Changes to an antibody Fv against a Spiroplasma GGDEF domain-containing protein

The target is a GGDEF domain-containing protein from Spiroplasma.

Target sequence, possibly a single domain of the protein: MMDNNTLLLIDKNYRGNLNVSLLVIRKIVSYALRDMTEQFFADQIKCRIYEDNFLHIFVSGKVLQAENLPVLAQELYDAIKKELDYTLKIKPKNININFHH

Starting Fv, numbered sequentially along each chain: VH: QVQLQESGPGLVKPSETLSLTCAVSGYSVTGGYYWGWIRQPPGKGLEWIGSIYNGEDTDYNPSLKSRVTISVDTSKNQFSLKLSSVTAADTAVYYCAGTGRYLFAFDNWGQGTLVTVSS VL: QSVLTQPPSVSAAPGQKVTISCSGSSSNVGLLAVSWYQQLPGTAPKLLIYDNSKRPSGIPDRFSGSKSGTSATLGITGLQTGDEADYYCGTDDSSGAAVFGGGTKLEIK

Predicted complex (target, then binder):
């Protein structure tokens, strides 16, 4: 179970720290995958912060169309990375894609 | 096209539980949308009550959190609101709405249903 | 008091232009995408603008949106009597809560 109230530091300046909840991150990840629903059904999205403010993202889901799994994984990875950069200007430390039956 | 329709009693007595259901058509309640409840007291603005994601993960307005439960019935493709211990201050038009086509935007709204809290 | 601040009302004549402001903070308008909603009398809100400046299909280009810093603006040109409505800005805050402005009544005089 994710702790959506956990905060990620995304900006630090003279006025203080700007943090976002992991709920915001998960909404962005879910949105990033919106155009891939014919290929992949994401049934679980987890976000964790490890030491030193490192964001890790874990996506589990079912492959709906048979295809090259490494290519699909790269496409999901790129979509998530792109949307996080666009929305918050952040880079996750790791994005893990898990396919199941 | 995604369509939303609220249903439930229009009159609720003080201290009882307000209970509403939103029927979703054209899309699965577990299909990746955030499904929300928003209310509008007569003559006033919009207040977000809470949302549910993918049938399980809830987030509630902090000012209402102790009284709110949002849930999903996947077999009927519906989501629901329960607001306990109501007072006259809970009189409002209640909307169900969804966000999923556009990030951080409610792009689909029900027509709204007036709920009056009165003795 | 609403989380996002809008003027209570604005007015203009048919054919003119109006702008409606939405003032927030670095944890909401300054961070996350702003949306705008039109609420015609007796109806549900309708999405006009998403992602600060983009229009859903079916929304005419006389509706526009922009954002600078912690403030967002809805612009409406070529005003018609059918534009008389309440207008709300909305976004998420950094906690993931949805927040709205207090609404602006547009009067066409």
């Amino acid at each position: 179970m994710m702790d959506n109230n956990t905060l990620l530091l995304i900006d630090k300046n003279y006025r203080g720290n700007l943090n976002v909840s992991l709920l915001v991150i998960r909404k962005i990840v879910s949105y990033a995958l919106r155009d891939m629903t014919e290929q992949f059904f994401a049934d679980q999205i987890k976000c964790r912060i490890y030491e030193d403010n490192f964001l890790h993202i874990f996506v589990s889901g079912k492959v709906l169309q048979a295809e090259n799994l490494p290519v699909l994984a790269q496409e999901l990875y790129d979509a998530i990375k792109k949307e996080l950069d666009y929305t918050l200007k952040i880079k996750p430390k790791n994005i893990n894609i898990n396919f199941h039956h | 096209q995604v369509q939303l329709q609220e249903s439930g009693p229009g009159l609720v007595k003080p201290s009882e539980t307000l209970s509403l259901t939103c029927a979703v058509s054209g899309y699965s309640v577990t299909g990746g949308y955030y499904w929300g409840w928003i209310r509008q007291p007569p003559g006033k603005g919009l207040e977000w009550i809470g949302s549910i994601y993918n049938g399980e993960d809830t987030d509630y307005n902090p000012s209402l959190k102790s009284r709110v439960t949002i849930s999903v019935d996947t077999s009927k493709n519906q989501f629901s609101l329960k607001l306990s211990s109501v007072t006259a201050a809970d009189t409002a038009v209640y909307y169900c709405a969804g966000t999923g086509r556009y990030l951080f935007a409610f792009d689909n709204w029900g027509q709204g249903t007036l709920v009056t809290v009165s003795s | 008091q609403s989380v996002l601040t809008q003027p209570p009302s604005v007015s203009a004549a048919p054919g003119q232009k109006v702008t409606i402001s939405c003032s927030g903070s670095s944890s909401n308008v300054g961070l996350l995408a702003v949306s705008w909603y039109q609420q015609l009398p007796g109806t549900a809100p309708k999405l006009l603008i998403y992602d600060n400046s983009k229009r859903p299909s079916g929304i005419p280009d006389r509706f526009s949106g922009s954002k600078s810093g912690t403030s967002a603006t809805l612009g409406i040109t070529g005003l018609q009597t059918g534009d008389e409505a309440d207008y709300y800005c909305g976004t998420d805050d950094s906690s993931g809560a949805a927040v709205f402005g207090g609404g602006t009544k547009l009067e066409i005089k």

Every structure and binding outcome described here comes from computational prediction, and none has been measured.

The first candidate carries VL L32T, in CDR-L1, and is predicted to bind less tightly than the starting design. The leucine rests against target V24, whereas the shorter, more polar threonine finds no lasting contact. Elsewhere, VH F104 shifts from target K27 to V24, VL L31 leaves target I10, and VH Y53 loses its hydrogen bond to target S30. Reaching V24 probably takes a nonpolar side chain of about leucine's length. The starting design remains the reference, the best design so far and the basis for the next change.

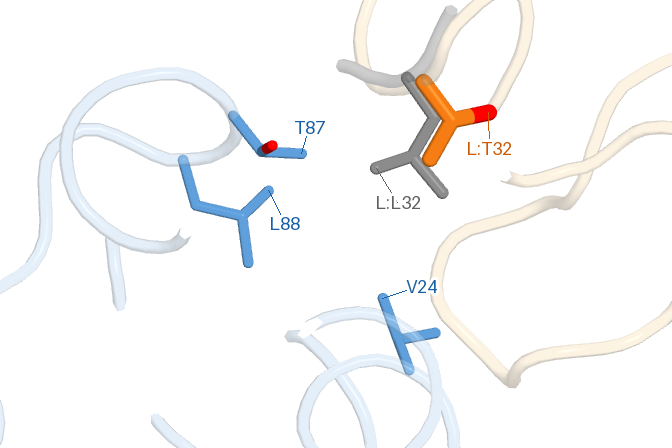
VL L32T beside target V24, T87 and L88, with the old side chain in gray, the new one in orange and target residues in blue. These views use one predicted model apiece and draw its polar contacts as dashes; some don't hold up in repeat predictions, and the text doesn't count them.

The next candidate has VL D51L, in CDR-L2, and is modelled as neither stronger nor weaker than the reference. The aspartate's hydrogen bond to target Y86 disappears, and the leucine only grazes target Y31. VH Y53 also lets go of target S30, while VH F104 gains contact with target V24. The bond to Y86 thus seems either minor or easily offset. The change is not kept.

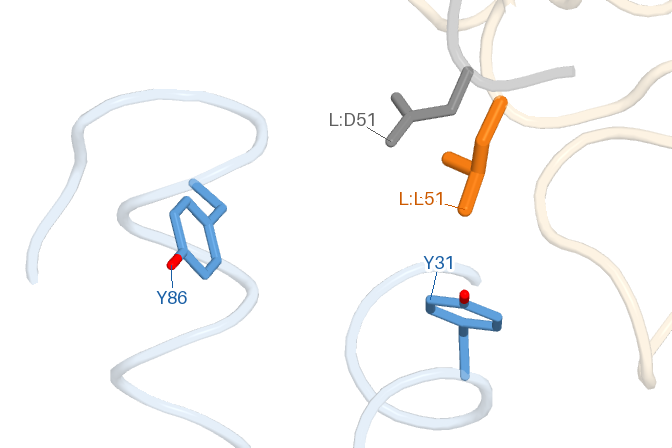
VL D51L with target Y31 and Y86.

With VH D57L, in CDR-H2, predicted binding is essentially unaltered. The aspartate hydrogen-bonds to target N4 and lies against target R26 in a salt bridge, while leucine merely brushes R26. VH Y53 comes away from R26 too, but VH N54 gains a hydrogen bond to the backbone of target A42, which may compensate. A salt bridge can also be worth less than it looks, since both charges must shed water to form it. The reference keeps its aspartate.

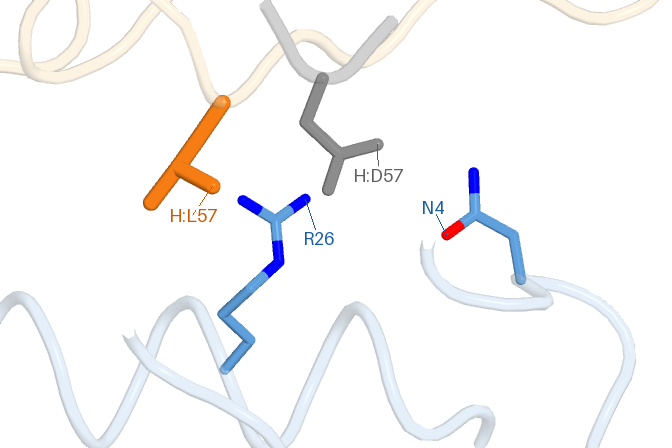
VH D57L with target N4 and R26.

When VL L31D in CDR-L1 is combined with VL D51Q in CDR-L2, engagement with the target is expected to weaken. VL L31 sits against target I10 and L88, and the aspartate holds neither. The glutamine trades the hydrogen bond to target Y86 for glancing contact with target Y31, E83, Y86 and T87, and VH F104 picks up target V24. Placing a charge beside a hydrophobic patch is a plausible cause, especially as VL position 51 tolerates leucine, but the pair does not isolate it. Neither change is kept.

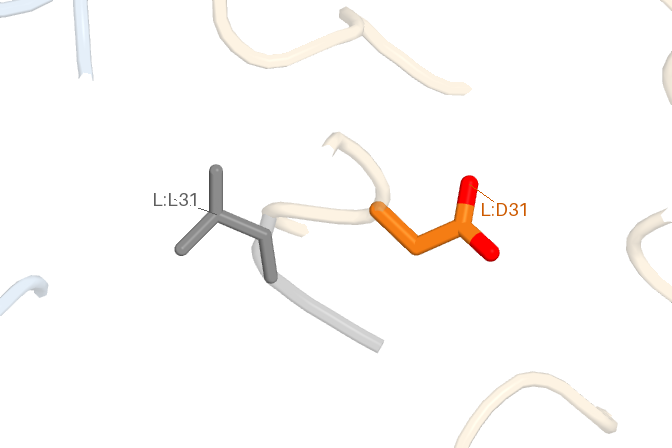
VL L31D, with the old binder laid onto the new pose and no target residue near enough to draw.

VH Y102M, in CDR-H3, is predicted to make little difference to binding. The tyrosine only skims target Y31, and methionine has no settled partner. VH L103 gains contact with target K27, while the links from VH Y53 to target S30 and from VL D51 to target Y86 lapse. Even within CDR-H3, an aromatic ring can apparently contribute little. The reference stands.

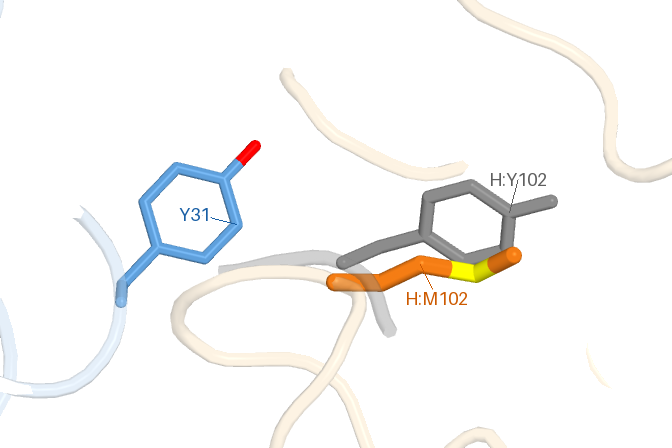
VH Y102M with target Y31.

The candidate with VL S27N, in CDR-L1, is computed to bind about as tightly as the reference. Serine and asparagine both make only marginal contact with target L18. Exchanging small polar residues at the rim of the interface seems to offer the target nothing new, and the serine stays.

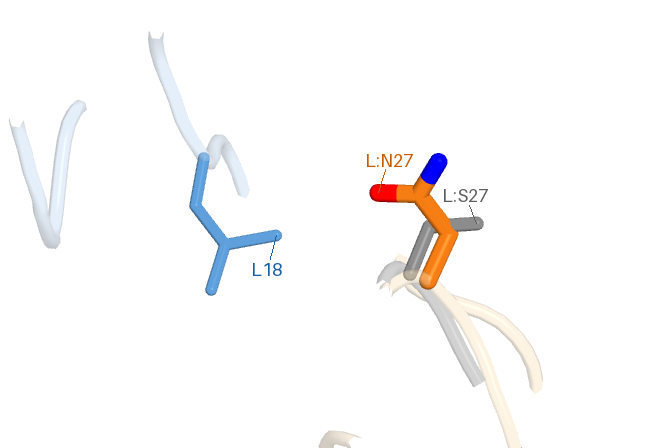
VL S27N with target L18.

Another candidate pairs VH L103F in CDR-H3 with VL S94G in CDR-L3, and is modelled as a far weaker binder. In the reference, VH L103 lies against target I28 and Y31 on a helix. VL S94 follows a target strand, touching V20 and hydrogen-bonding to S21 and the backbone of N19. The candidate cannot be placed reliably on the target, so its contacts are unknown. Phenylalanine might crowd the helix, or glycine might loosen the loop that pairs with the strand. Both changes are dropped.

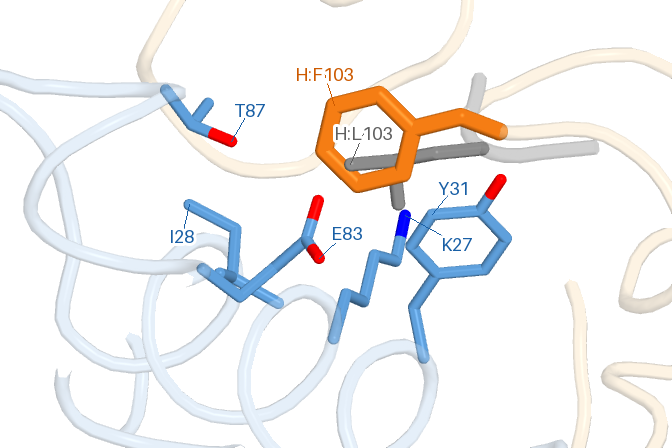
VH L103F with target K27, I28, Y31, E83 and T87.

Following VL D92L, in CDR-L3, predicted binding is enhanced. The aspartate forms a salt bridge with target K27, whereas leucine settles against both target V24 and K27. The lysine still finds a charged partner, now VH D59. VH N54 also gains a hydrogen bond to the backbone of target A42, though VH Y53 loses its packing against target R26 and its bond to target S30. Lysine has a long hydrocarbon stem, so the likely benefit is that leucine covers nonpolar surface while another residue satisfies the charged tip. This candidate becomes the reference.

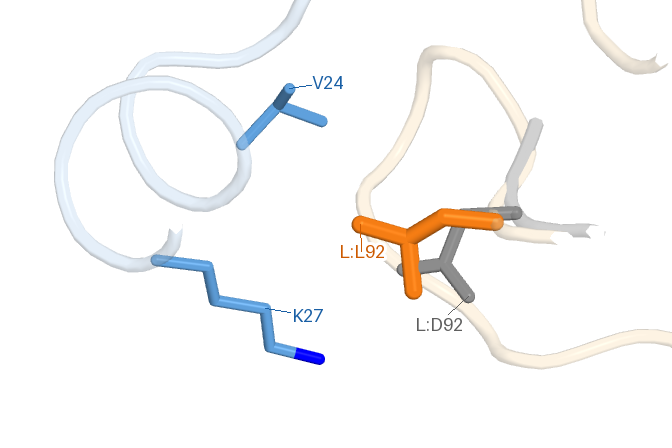
VL D92L with target V24 and K27.

With VL N52I, in CDR-L2, the binder's hold on the target is expected to fade relative to the new reference. Neither asparagine nor isoleucine makes a persistent target contact, so the contacts do not explain the result. The asparagine stays.

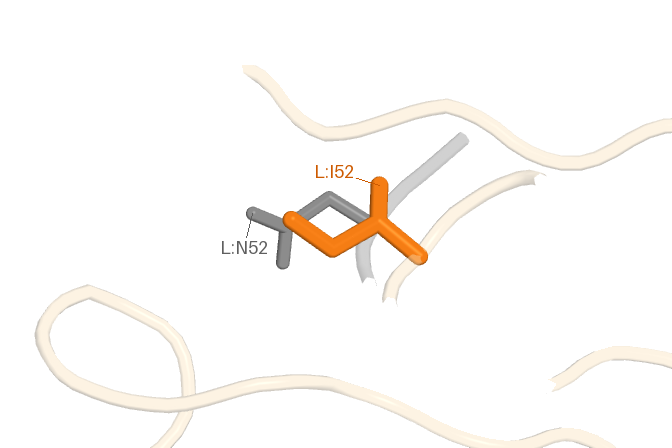
VL N52I, with no target residue close enough to draw.

VH T99S, in CDR-H3, is predicted to leave binding much as it is. Neither residue engages the target steadily, so the lost methyl group probably matters little. VH N54 gains contact with target F41 to no evident benefit, and the change is not carried forward.

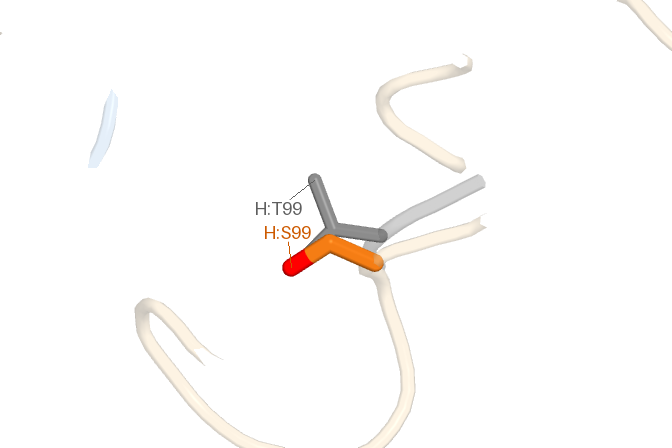
VH T99S, with no target residue within drawing range.

The candidate combining VH Y34F in CDR-H1 with VL L31W in CDR-L1 is predicted to bind far less tightly than the reference. Before the changes, VH Y34 leans on target K27, and VL L31 nestles among target I10, L18 and L88. Afterward, no trustworthy binding arrangement emerges. Tryptophan may be too bulky for the leucine's patch, but loss of the tyrosine hydroxyl could also matter, and the effects cannot be separated. The pair is set aside.

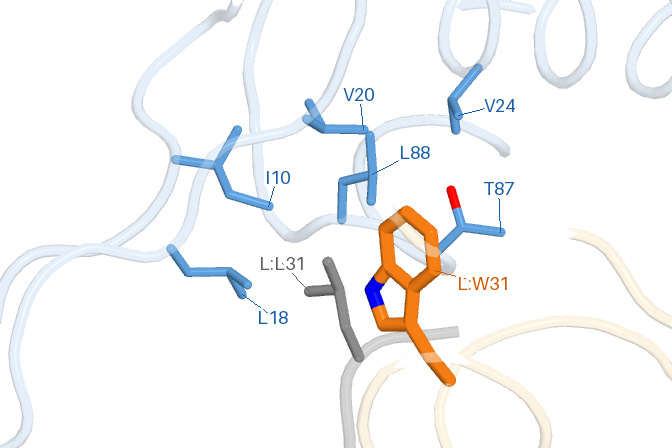
VL L31W with target I10, L18, V20, V24, T87 and L88.

Built from the same reference, the candidate with VL D93G, in CDR-L3, is modelled as the weaker binder. Both residues scarcely reach target V24, and VH N54 gains contact with target F41, so the contacts offer no clear reason. Glycine may make the loop more flexible beside the residues that bond to the target strand. The aspartate is retained.

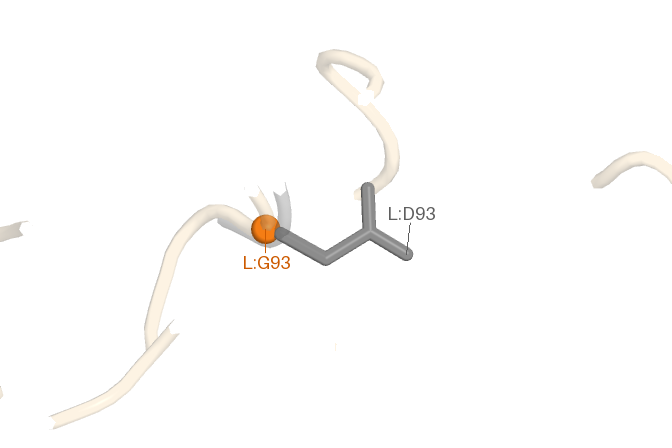
VL D93G, with no target residue near enough to show.

After VH R101A, in CDR-H3, computed binding is about the same. Arginine and alanine alike sit at the fringe of target Y31 and R34, and VH Y53 regains its hydrogen bond to target S30. Removing so much side chain without penalty suggests that the arginine contributes little. The reference is unchanged.

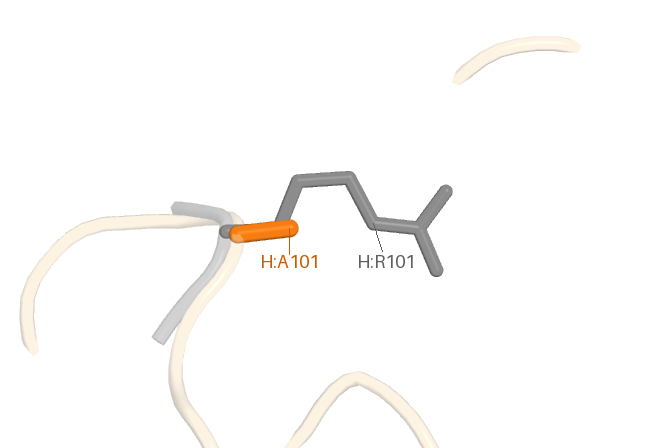
VH R101A, with no target residue close enough to appear.

With VL L31M, in CDR-L1, engagement is expected to weaken. Methionine keeps the leucine's contacts with target I10, L18 and L88 and even adds target V20, so the contacts alone do not account for this. Branched leucine may fit the patch more snugly, and flexible methionine gives up more freedom when held still. The leucine stays.

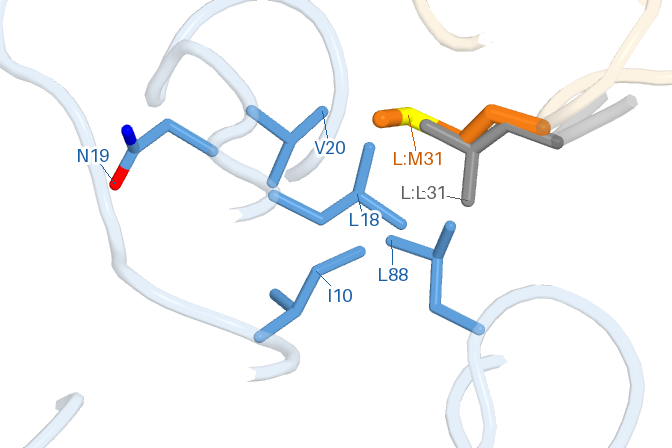
VL L31M with target I10, L18, N19, V20 and L88.

VH Y34W, in CDR-H1, is predicted to improve binding. Tryptophan preserves the tyrosine's packing against target K27 and adds a hydrogen bond to target S30, while VH D59 now also packs against K27. The indole offers both a broad face and an NH donor, which plausibly suits a lysine stem and a serine about one helical turn apart. This candidate, carrying VH Y34W and VL D92L, becomes the reference.

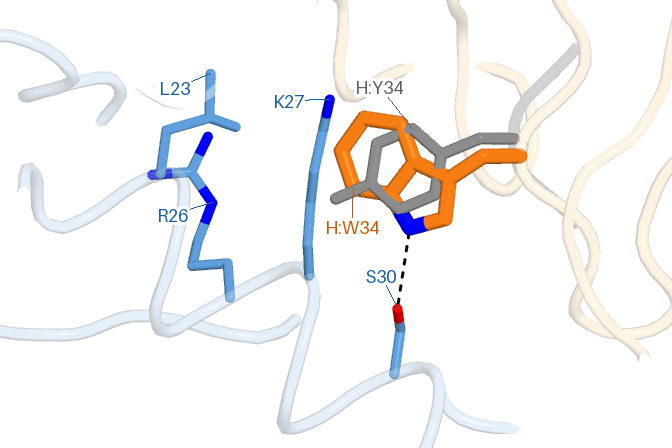
VH Y34W with target L23, R26, K27 and S30.

The candidate with VL G96I, in CDR-L3, is computed to bind far less tightly than that reference. The glycine hydrogen-bonds through its backbone to target K27, and with isoleucine the binder has no dependable placement. Glycine fits tight spaces and adopts backbone angles that a beta-branched residue resists, so either crowding or a distorted loop could be responsible. The glycine is kept.

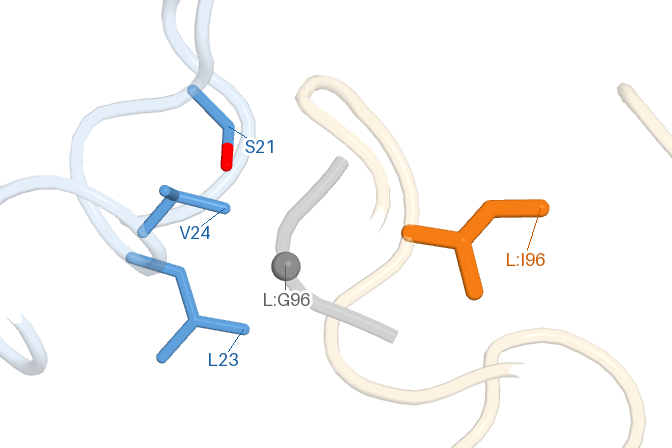
VL G96I with target S21, L23 and V24.

With VH W34D in CDR-H1 and VL S94N in CDR-L3 together, engagement is expected to strengthen. The aspartate gives up the tryptophan's contacts with target K27 and S30 and forms a salt bridge with target R26. The asparagine loses the serine's packing against target V20, keeps the backbone pairing with target S21, and restores a hydrogen bond to the backbone of target N19 seen in the starting design.

Other contacts move as well. VH Y53 returns to target R26, VH D57 bonds to target N4, and VH N54 switches from the backbone of target A42 to that of D43. VH D59 stops packing against target K27 but keeps its salt bridge, and VL L92 leaves target V24. Better charge pairing around R26 and a polar link to the strand edge are both credible explanations, and neither change can be credited alone. Both are carried forward.

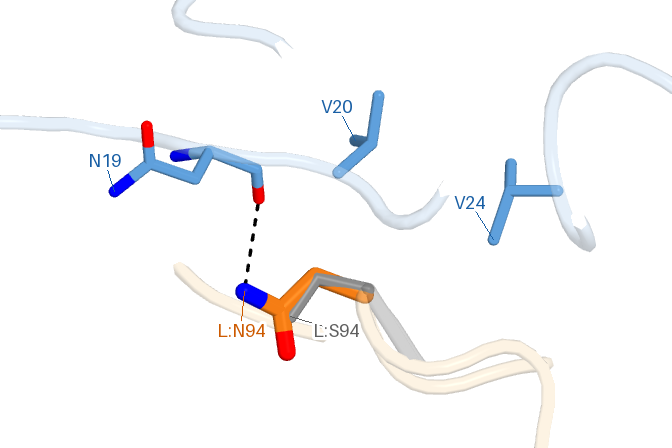
VL S94N with target N19, V20 and V24.

This last candidate is the best overall. It differs from the start by VH Y34D, VL D92L and VL S94N, and is predicted to bind far better, with a confidently modelled interface.

Final sequence: VH: QVQLQESGPGLVKPSETLSLTCAVSGYSVTGGYDWGWIRQPPGKGLEWIGSIYNGEDTDYNPSLKSRVTISVDTSKNQFSLKLSSVTAADTAVYYCAGTGRYLFAFDNWGQGTLVTVSS VL: QSVLTQPPSVSAAPGQKVTISCSGSSSNVGLLAVSWYQQLPGTAPKLLIYDNSKRPSGIPDRFSGSKSGTSATLGITGLQTGDEADYYCGTLDNSGAAVFGGGTKLEIK

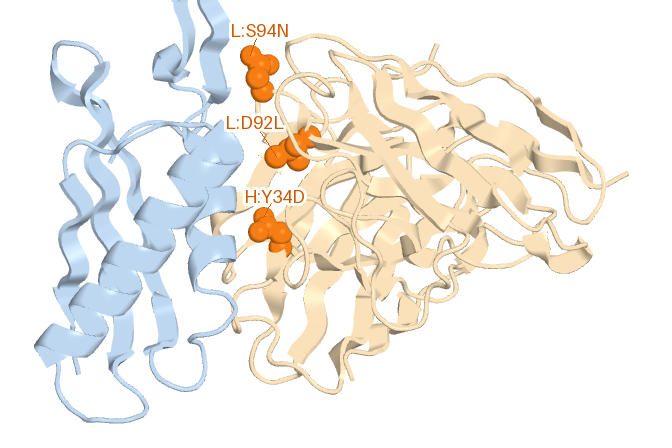
The whole final complex, with the target in pale blue, the binder in pale orange and the side chains that differ from the start as orange spheres.

The predictions favor a binder that meets the basic residues of the target helix with acids and covers the neighboring nonpolar surface. VH D34 and VH D57 pair with target R26, although the latter acid is replaceable in the starting design, and VH D59 pairs with target K27. At VH position 34, tryptophan also outperforms tyrosine, while the evidence for aspartate comes only alongside VL S94N. Leucine is favored at VL position 31, against target I10, L18 and L88, and at VL position 32, against target V24. It also beats aspartate at VL position 92, though it has no steady contact in the final complex. VH L103 and VH F104 cover target I28, but neither is tested alone.

Along the target strand, the predictions favor a CDR-L3 that keeps its backbone hydrogen bonds, with the small polar VL N94 and VL S95 meeting target S21 and the adjacent VL G96 meeting target K27. They argue against bulk at VL G96, glycine at VL D93, isoleucine at VL N52, a short polar residue at VL L32 and even methionine at VL L31. Larger aromatics at VL L31 or VH L103, a charge at VL L31 and glycine at VL S94 also deserve caution, though each is seen only as part of a pair.